# Side-chain swaps in a nanobody designed against the protease Prp

The target was the ribosomal processing cysteine protease Prp from Bacillota.

Target sequence: MVSILIKRDLSGLLCGFTCSGHADYSDKGFDIVCSGISALTQTTLLALNQLVDLELQVEAEPKTGFLDCKWSPDDPLKQAQADLLVGAMRLGLSEIQKLYPKNLKLLEVEV

Starting nanobody, numbered sequentially along the chain: QVQLVESGGGLVQTGGSLRLSCAASGRTFSLAFVGWFRQAPGKEREFVSSIILEWDLPFYANSVKGRFTISRDNAKNTVYLQMNSLKAEDTAVYYCAASSNGRFVINTPESYNYWGQGTQVTVSS

Co-folded model of the target and the binder:
């Protein structure tokens, strides 16, 4: 199972997301659930780093499927761009969770 | 053990380009992260760029974003840093660094176990 935590600060602003675990849908290299989750999360991370001028903190452990991305909101425009990108990721992940509820757990948490 | 050797440094004018290479040898199959750091005289070593090898996922410091590109050639066990539109503030010793498996923050020097000797990049006006 992959657990994905979308994080909000105490004001309700998006400030990061954490991915952990493995989908365990099929063998490595043939796991379409794992591939879909990875495409959504990694594309979002690339866009946040390269298309939005956010100062990202990234922590990773590839063997366990762990990835943590976080930022501090500092500009309403950058925050709106981050909200849109993470919102798109969340929509895609929510559809995956509907089809594969044993392989993906999507949560929103306050930090 | 892993050994890292940087090359490609030199003197270049503002607006110019350089490509740094980091050749890895030894137990390279155990590496999870490869990155570039730089240190100007009297300053602390700072993050430039890194790549998560298993995912081919690059990251950049804001100061180099859009100008520098990290890439890899797995057949040669080599990571590159293409540096374009160079500025005087890019003058530093550039270090290749690598880390084995484990949980690490990709933009902190303390997360990296192996370091090269460094290559000087000097940008003159």
């Amino acid at each position: 199972m992959v657990s994905i935590l979308i994080k909000r600060d105490l004001s309700g602003l998006l400030c990061g997301f954490t991915c952990s675990g493995h989908a365990d849908y099929s063998d490595k290299g043939f796991d379409i659930v794992c591939s879909g989750i990875s495409a959504l999360t990694q594309t979002t991370l690339l866009a946040l780093n390269q298309l939005v001028d956010l100062e990202l903190q990234v922590e990773a452990e590839p063997k366990t499927g762990f990835l943590d991305c976080k930022w501090s909101p500092d500009d309403p425009l950058k925050q709106a761009q981050a909200d849109l990108l993470v919102g798109a990721m969340r929509l895609g992940l929510s559809e995956i969770q509907k089809l594969y509820p044993k392989n993906l757990k999507l949560l929103e948490v306050e930090v | 053990q892993v050994q890292l050797v940087e090359s490609g440094g030199g003197l270049v004018q503002t607006g110019g380009s350089l490509r740094l290479s980091c050749a890895a040898s030894g137990r390279t199959f155990s590496l999870a992260f490869v990155g570039w750091f730089r240190q100007a005289p009297g300053k602390e070593r700072e993050f430039v760029s890194s790549i998560i090898l298993e995912w081919d996922l690059p990251f950049y410091a804001n100061s180099v974003k859009g100008r520098f590109t990290i890439s890899r050639d797995n057949a040669k066990n080599t990571v590159y840093l293409q540096m374009n539109s160079l500025k005087a503030e890019d003058t530093a010793v550039y270090y290749c660094a690598a880390s084995s498996n484990g949980r690490f923050v990709i933009n902190t020097p303390e997360s990296y176990n192996y370091w090269g000797q460094g290559t000087q990049v000097t940008v003159s006006s």

All structures and binding outcomes described here were predicted by computation, and none was measured in an assay.

## I106H

The swap I106H in CDR3 gave a worse predicted binder than the starting design, which served as the template. I106 had rested against target V58 and shared a backbone hydrogen bond with it. Histidine kept both interactions, added a hydrogen bond to the V58 backbone and reached target Q57. Elsewhere, binder N62 hydrogen-bonded to target E55, and the salt bridge of binder R103 moved from target E61 to E59. These contacts did not clearly explain the decline.

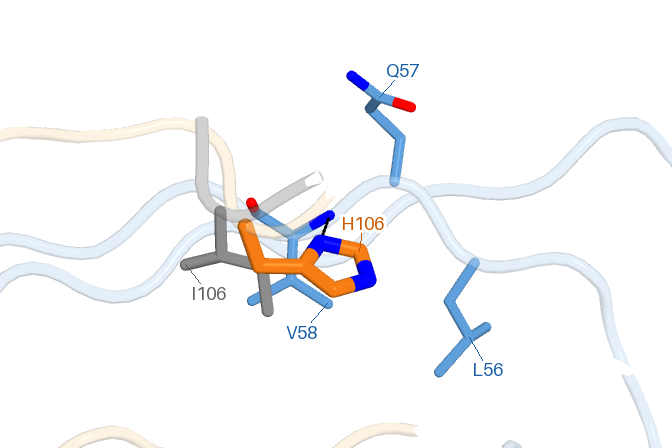
I106H, with the old side chain in gray, the new one in orange and target L56, Q57 and V58 in blue. In every panel, a dashed line is a polar contact in that particular model; the discussion ignores those that don't recur across predictions.

## T108E

With T108E present in CDR3, the binder's modelled hold on the target stayed about the same. Threonine had made no stable contact, whereas glutamate hydrogen-bonded to target Q57. Binder N62 also met target E55, and binder K65 bonded to the backbone of target L54. Such polar contacts may only have repaid the cost of displacing water. The swap was not kept.

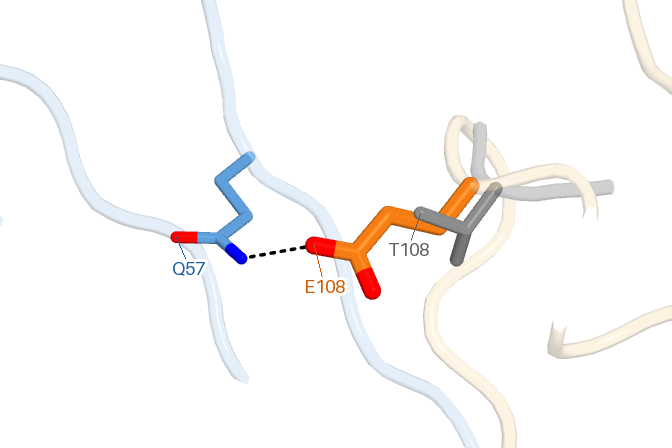
T108E beside target Q57.

## I106W

As a result of I106W, predicted affinity was lost. Tryptophan preserved the backbone hydrogen bond with target V58 and spread across target L56, Q57 and V58. Binder N62 gained a hydrogen bond to target E55, while binder V105 lost contact with target E59. Together with the histidine variant, this suggested that an aromatic ring suited this strand edge less well than isoleucine, even when it touched more of the target.

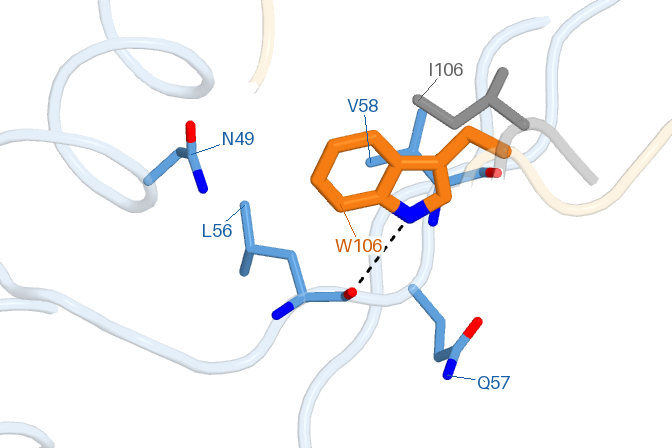
I106W with target N49, L56, Q57 and V58.

## V105T

V105T in CDR3 gave a better predicted binder and became the template. Valine had lain against target E59, while threonine only grazed target V58 and E59, so no new contact accounted for the gain. Threonine has nearly the shape of valine, with a hydroxyl in place of a methyl, and that polarity may have been easier to accommodate beside a charged glutamate.

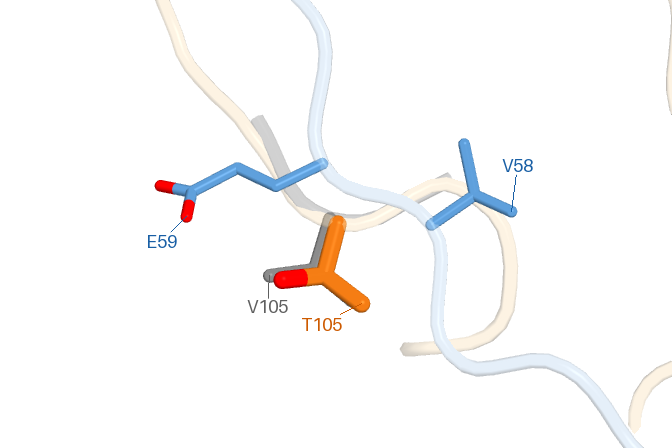
V105T next to target V58 and E59.

## R103W

With R103W present in CDR3, the computed hold loosened greatly relative to the V105T template. Arginine had lain along target E59, E61 and F66 and formed a salt bridge with E61. Tryptophan retained only the F66 contact, and binder K65 parted from target D53. An aromatic contact apparently could not replace a long, positively charged side chain on this acidic stretch of strand.

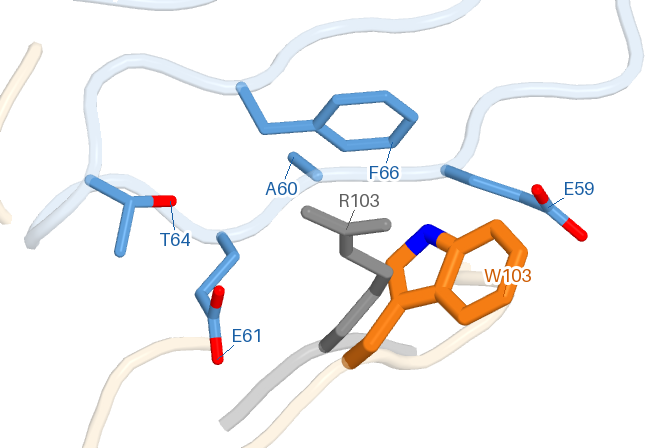
R103W with target E59, A60, E61, T64 and F66.

## R103M

R103M caused a large loss of predicted affinity. Methionine still touched target E59 and F66, as arginine had, but no longer engaged target E61, and binder N101 lost contact with target K63. Because methionine is long and flexible but neutral, the result pointed to the missing charge as the likely cause.

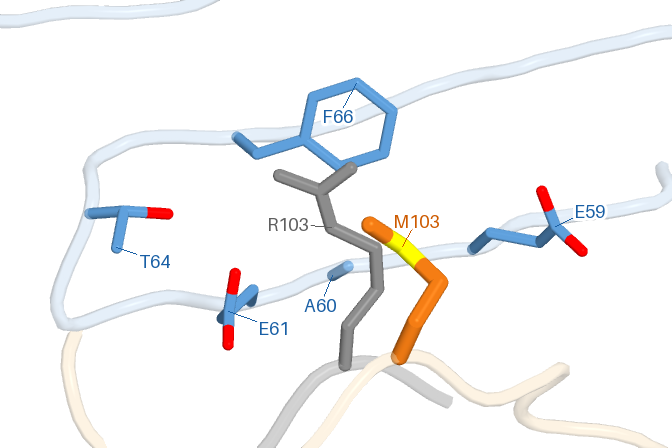
R103M among target residues including E59, E61 and F66.

## R103Y

R103Y produced a far worse binder in the predictions. Tyrosine contacted target E61 and F66 and replaced the salt bridge to E61 with a hydrogen bond, but gave up arginine's contact with target E59. A neutral hydrogen-bond donor thus seemed a poor substitute for a cation beside these glutamates.

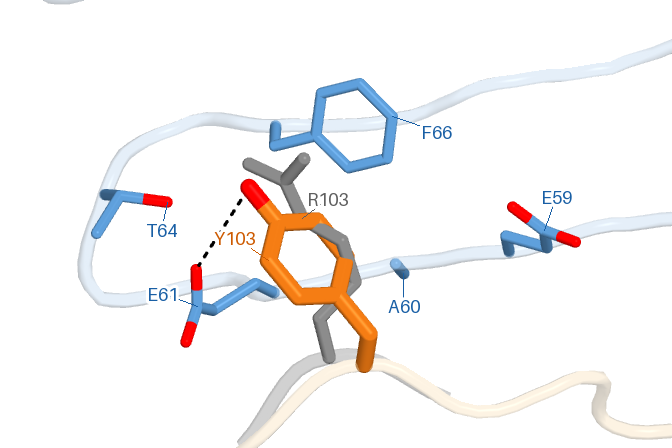
R103Y shown with target E59 to E61, T64 and F66.

## I52N

Once I52N was introduced in CDR2, the modelled hold loosened sharply. Isoleucine had only brushed target A60 and P62, and asparagine made no lasting contact. Binder E54 and W55 both lost contact with target P62, although binder A32 gained it and binder F104 settled against target A60. I52 may therefore have acted mainly as a hydrophobic support that positioned its loop.

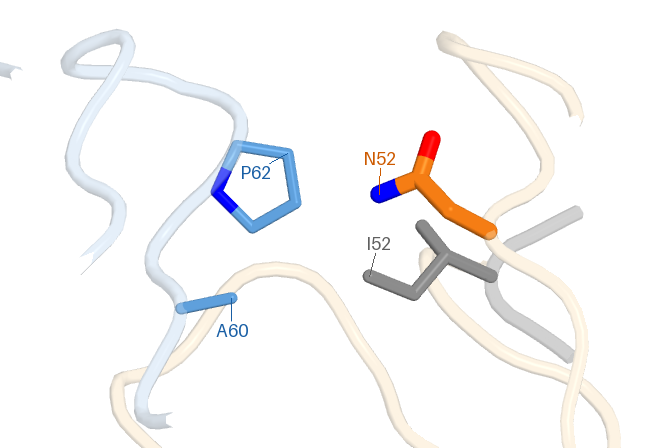
I52N near target A60 and P62.

## T105I

As a result of T105I, computed affinity fell. Where threonine had skimmed target V58 and E59, isoleucine pressed against target Q57 and E59, and binder K65 lost its contact with target D53. Both valine and isoleucine had now fared worse than threonine, consistent with a preference for a small polar residue facing these polar side chains. The template kept T105.

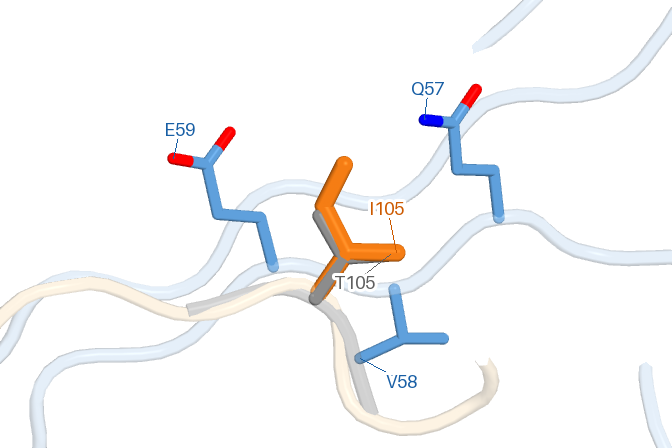
T105I alongside target Q57, V58 and E59.

## R103N

R103N made a much worse predicted binder. The short, neutral asparagine scarcely reached target E59, A60 and E61, forfeiting the salt bridge and the contact with target F66. Binder T105 gained a hydrogen bond to target E59, but binder F33, K65 and N101 lost their respective contacts with target P62, D53 and K63. Removing both reach and charge appeared to unsettle the wider interface.

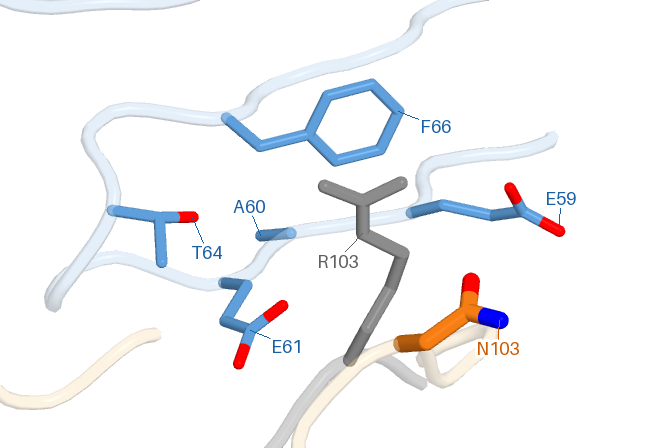
R103N with target E59, A60, E61, T64 and F66.

## L57Y

With L57Y present in CDR2, the predicted hold loosened drastically. Leucine had sat against Q42 and L46 on a target helix. The tyrosine variant could not be placed reliably on the target, so its contacts were unknown. The larger, more rigid ring may not have fitted against the helix, but there was no dependable structure to confirm this.

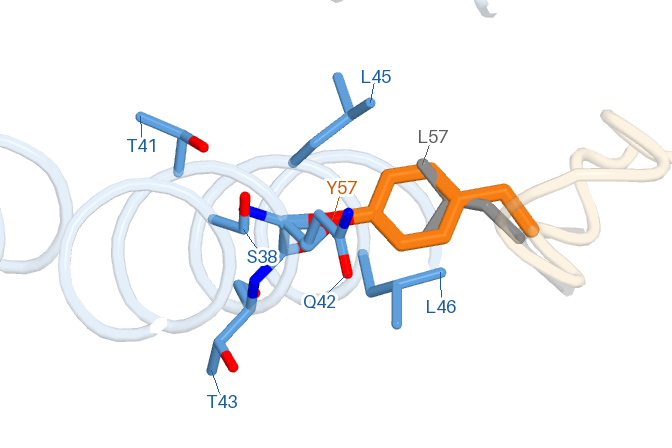
L57Y with target residues including Q42, L45 and L46.

## R103H

Much predicted affinity was lost through R103H. Histidine touched target E59 and F66 and hydrogen-bonded to E59, and binder N62 gained contact with target D53. Arginine's contact and salt bridge with target E61 were gone, however. Histidine is shorter and mostly uncharged at neutral pH, which probably left it with the same deficit as the other neutral replacements.

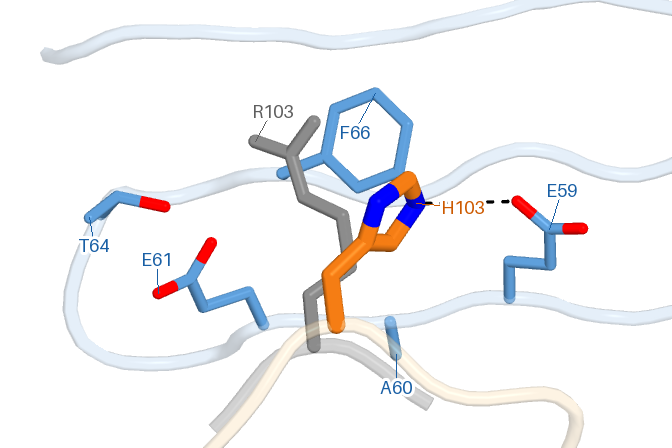
R103H amid target residues including E59, E61 and F66.

## F33Y

F33Y in CDR1 gave a worse modelled binder. Tyrosine preserved phenylalanine's contacts with target A60 and P62 and added a hydrogen bond to the A60 backbone, so the contacts alone did not explain the result. The hydroxyl may have crowded the site, or cost more to strip of water than its bond returned.

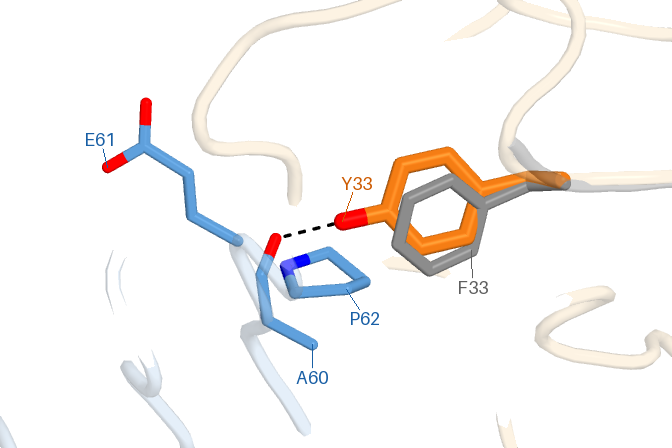
F33Y beside target A60, E61 and P62.

## F33L

With F33L present, the predicted hold tightened, and this variant, which also carried V105T, became the template. Unlike phenylalanine, leucine had no persistent contact with target A60 or P62. Instead, binder W55 reached target A60, binder N62 met target D53, and binder R103 added a salt bridge to target E59, while binder N101 left target K63. The smaller side chain plausibly gave neighbouring loops room to settle, a reading that also fitted the decline with the larger tyrosine.

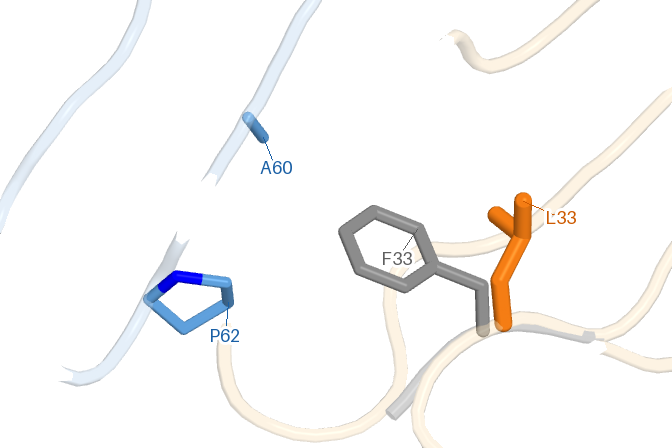
F33L with target A60 and P62.

## R103S

As a result of R103S, predicted affinity was lost relative to the new template. There, arginine had formed salt bridges with target E59 and E61 and leaned on target F66. Serine kept only a simple contact with E61, presumably because it had neither the length to span the patch nor the charge to complement it.

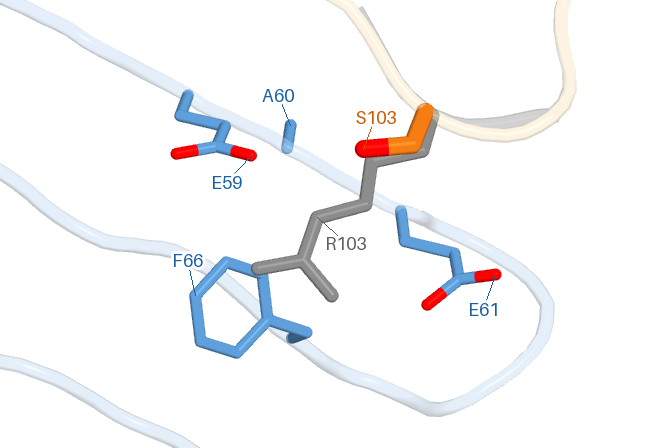
R103S near target E59, A60, E61 and F66.

## R103K

R103K brought essentially no change in predicted binding. Lysine covered target E59, E61 and F66 as arginine had, though without the salt bridges. Since every neutral replacement had done worse than its template, a long cation near the glutamates seemed to matter more than exact salt-bridge geometry. The template retained arginine.

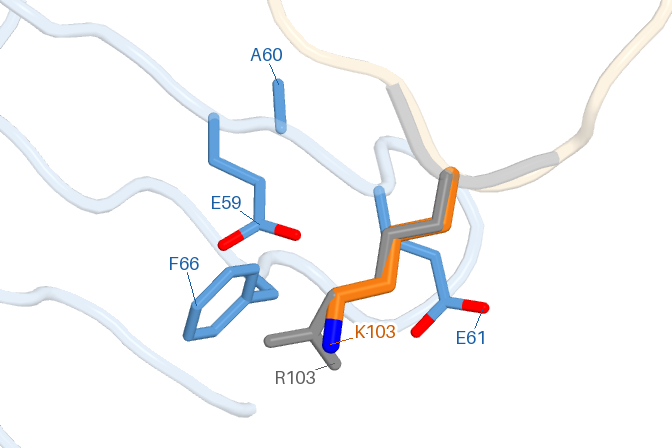
R103K alongside target E59, A60, E61 and F66.

## I52P

When I52P was present, the computed hold loosened. Proline lost isoleucine's faint contacts with target A60 and P62, a change that explained little by itself. As with asparagine, the cost may have arisen within the binder, since proline restricts the backbone and would not fill the same space beneath CDR2.

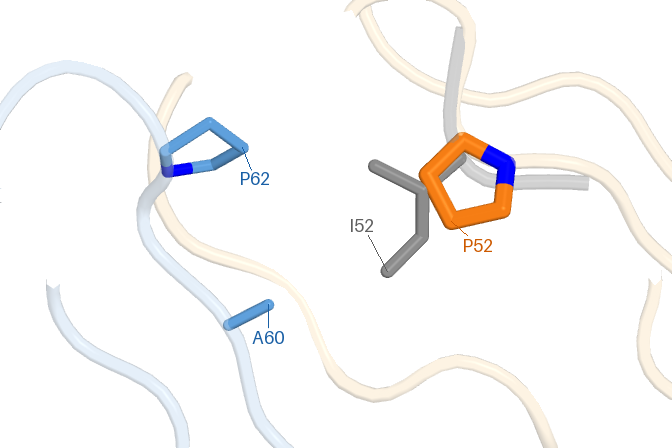
I52P with target A60 and P62.

## L57Q

L57Q led to a loss of predicted affinity. Glutamine touched target L45 in place of leucine's partners, Q42 and L46. Binder F59 lost its own contact with target L45, and binder N107 lost a hydrogen bond to the backbone of target L56. Taken with the tyrosine variant, this suggested that the helix surface suited a medium-sized aliphatic side chain.

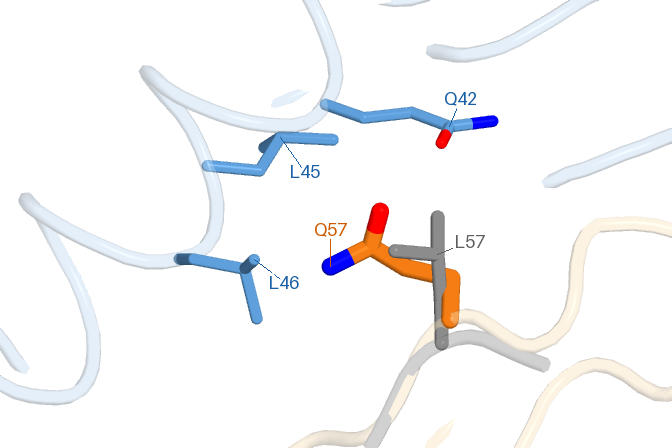
L57Q beside target Q42, L45 and L46.

## The design carrying F33L and V105T

The best design overall combined F33L and V105T. It was predicted to bind far better than the starting nanobody, and its interface was modelled with confidence.

Final sequence: QVQLVESGGGLVQTGGSLRLSCAASGRTFSLALVGWFRQAPGKEREFVSSIILEWDLPFYANSVKGRFTISRDNAKNTVYLQMNSLKAEDTAVYYCAASSNGRFTINTPESYNYWGQGTQVTVSS

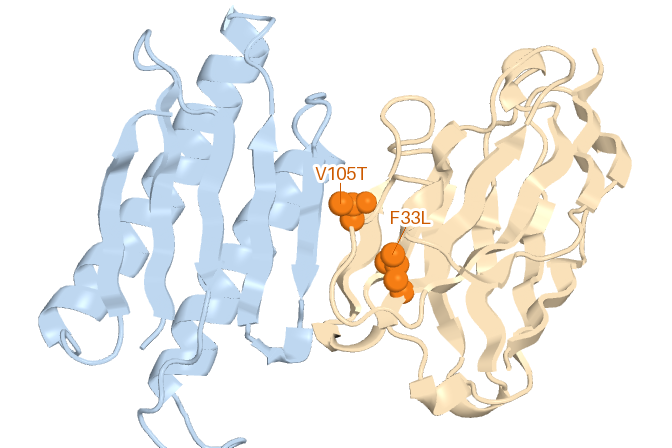
The final complex, with the target in pale blue, the binder in pale orange and the swapped side chains L33 and T105 as orange spheres.

The predictions favored a binder that engaged both a strand and a helix of Prp. Along the strand, binder F104 and I106 paired through their backbones with target A60 and V58. Isoleucine was preferred to aromatic rings at binder position 106, and small, polar threonine to valine or isoleucine at 105. Position 103 called for a long, positive side chain, arginine or lysine, lying across target E59, E61 and F66.

At the helix, binder L57, P58 and F59 covered target Q42, L45 and L46, with leucine favored at 57. Binder W55 lay against target A60, P62 and L67, and framework residues Y60 and K65 hydrogen-bonded to target N49, although these binder positions were not varied. Two binder positions with little direct contact also mattered: 52 did best as isoleucine, and 33 as leucine rather than an aromatic residue.

The predictions argued against removing the binder's charge at 103, placing tyrosine or glutamine at 57, or putting asparagine or proline at 52. They also gave no support to enlarging side chains merely to add contacts, since both predicted gains came from swaps that lightened the edited residue's own contact with the target.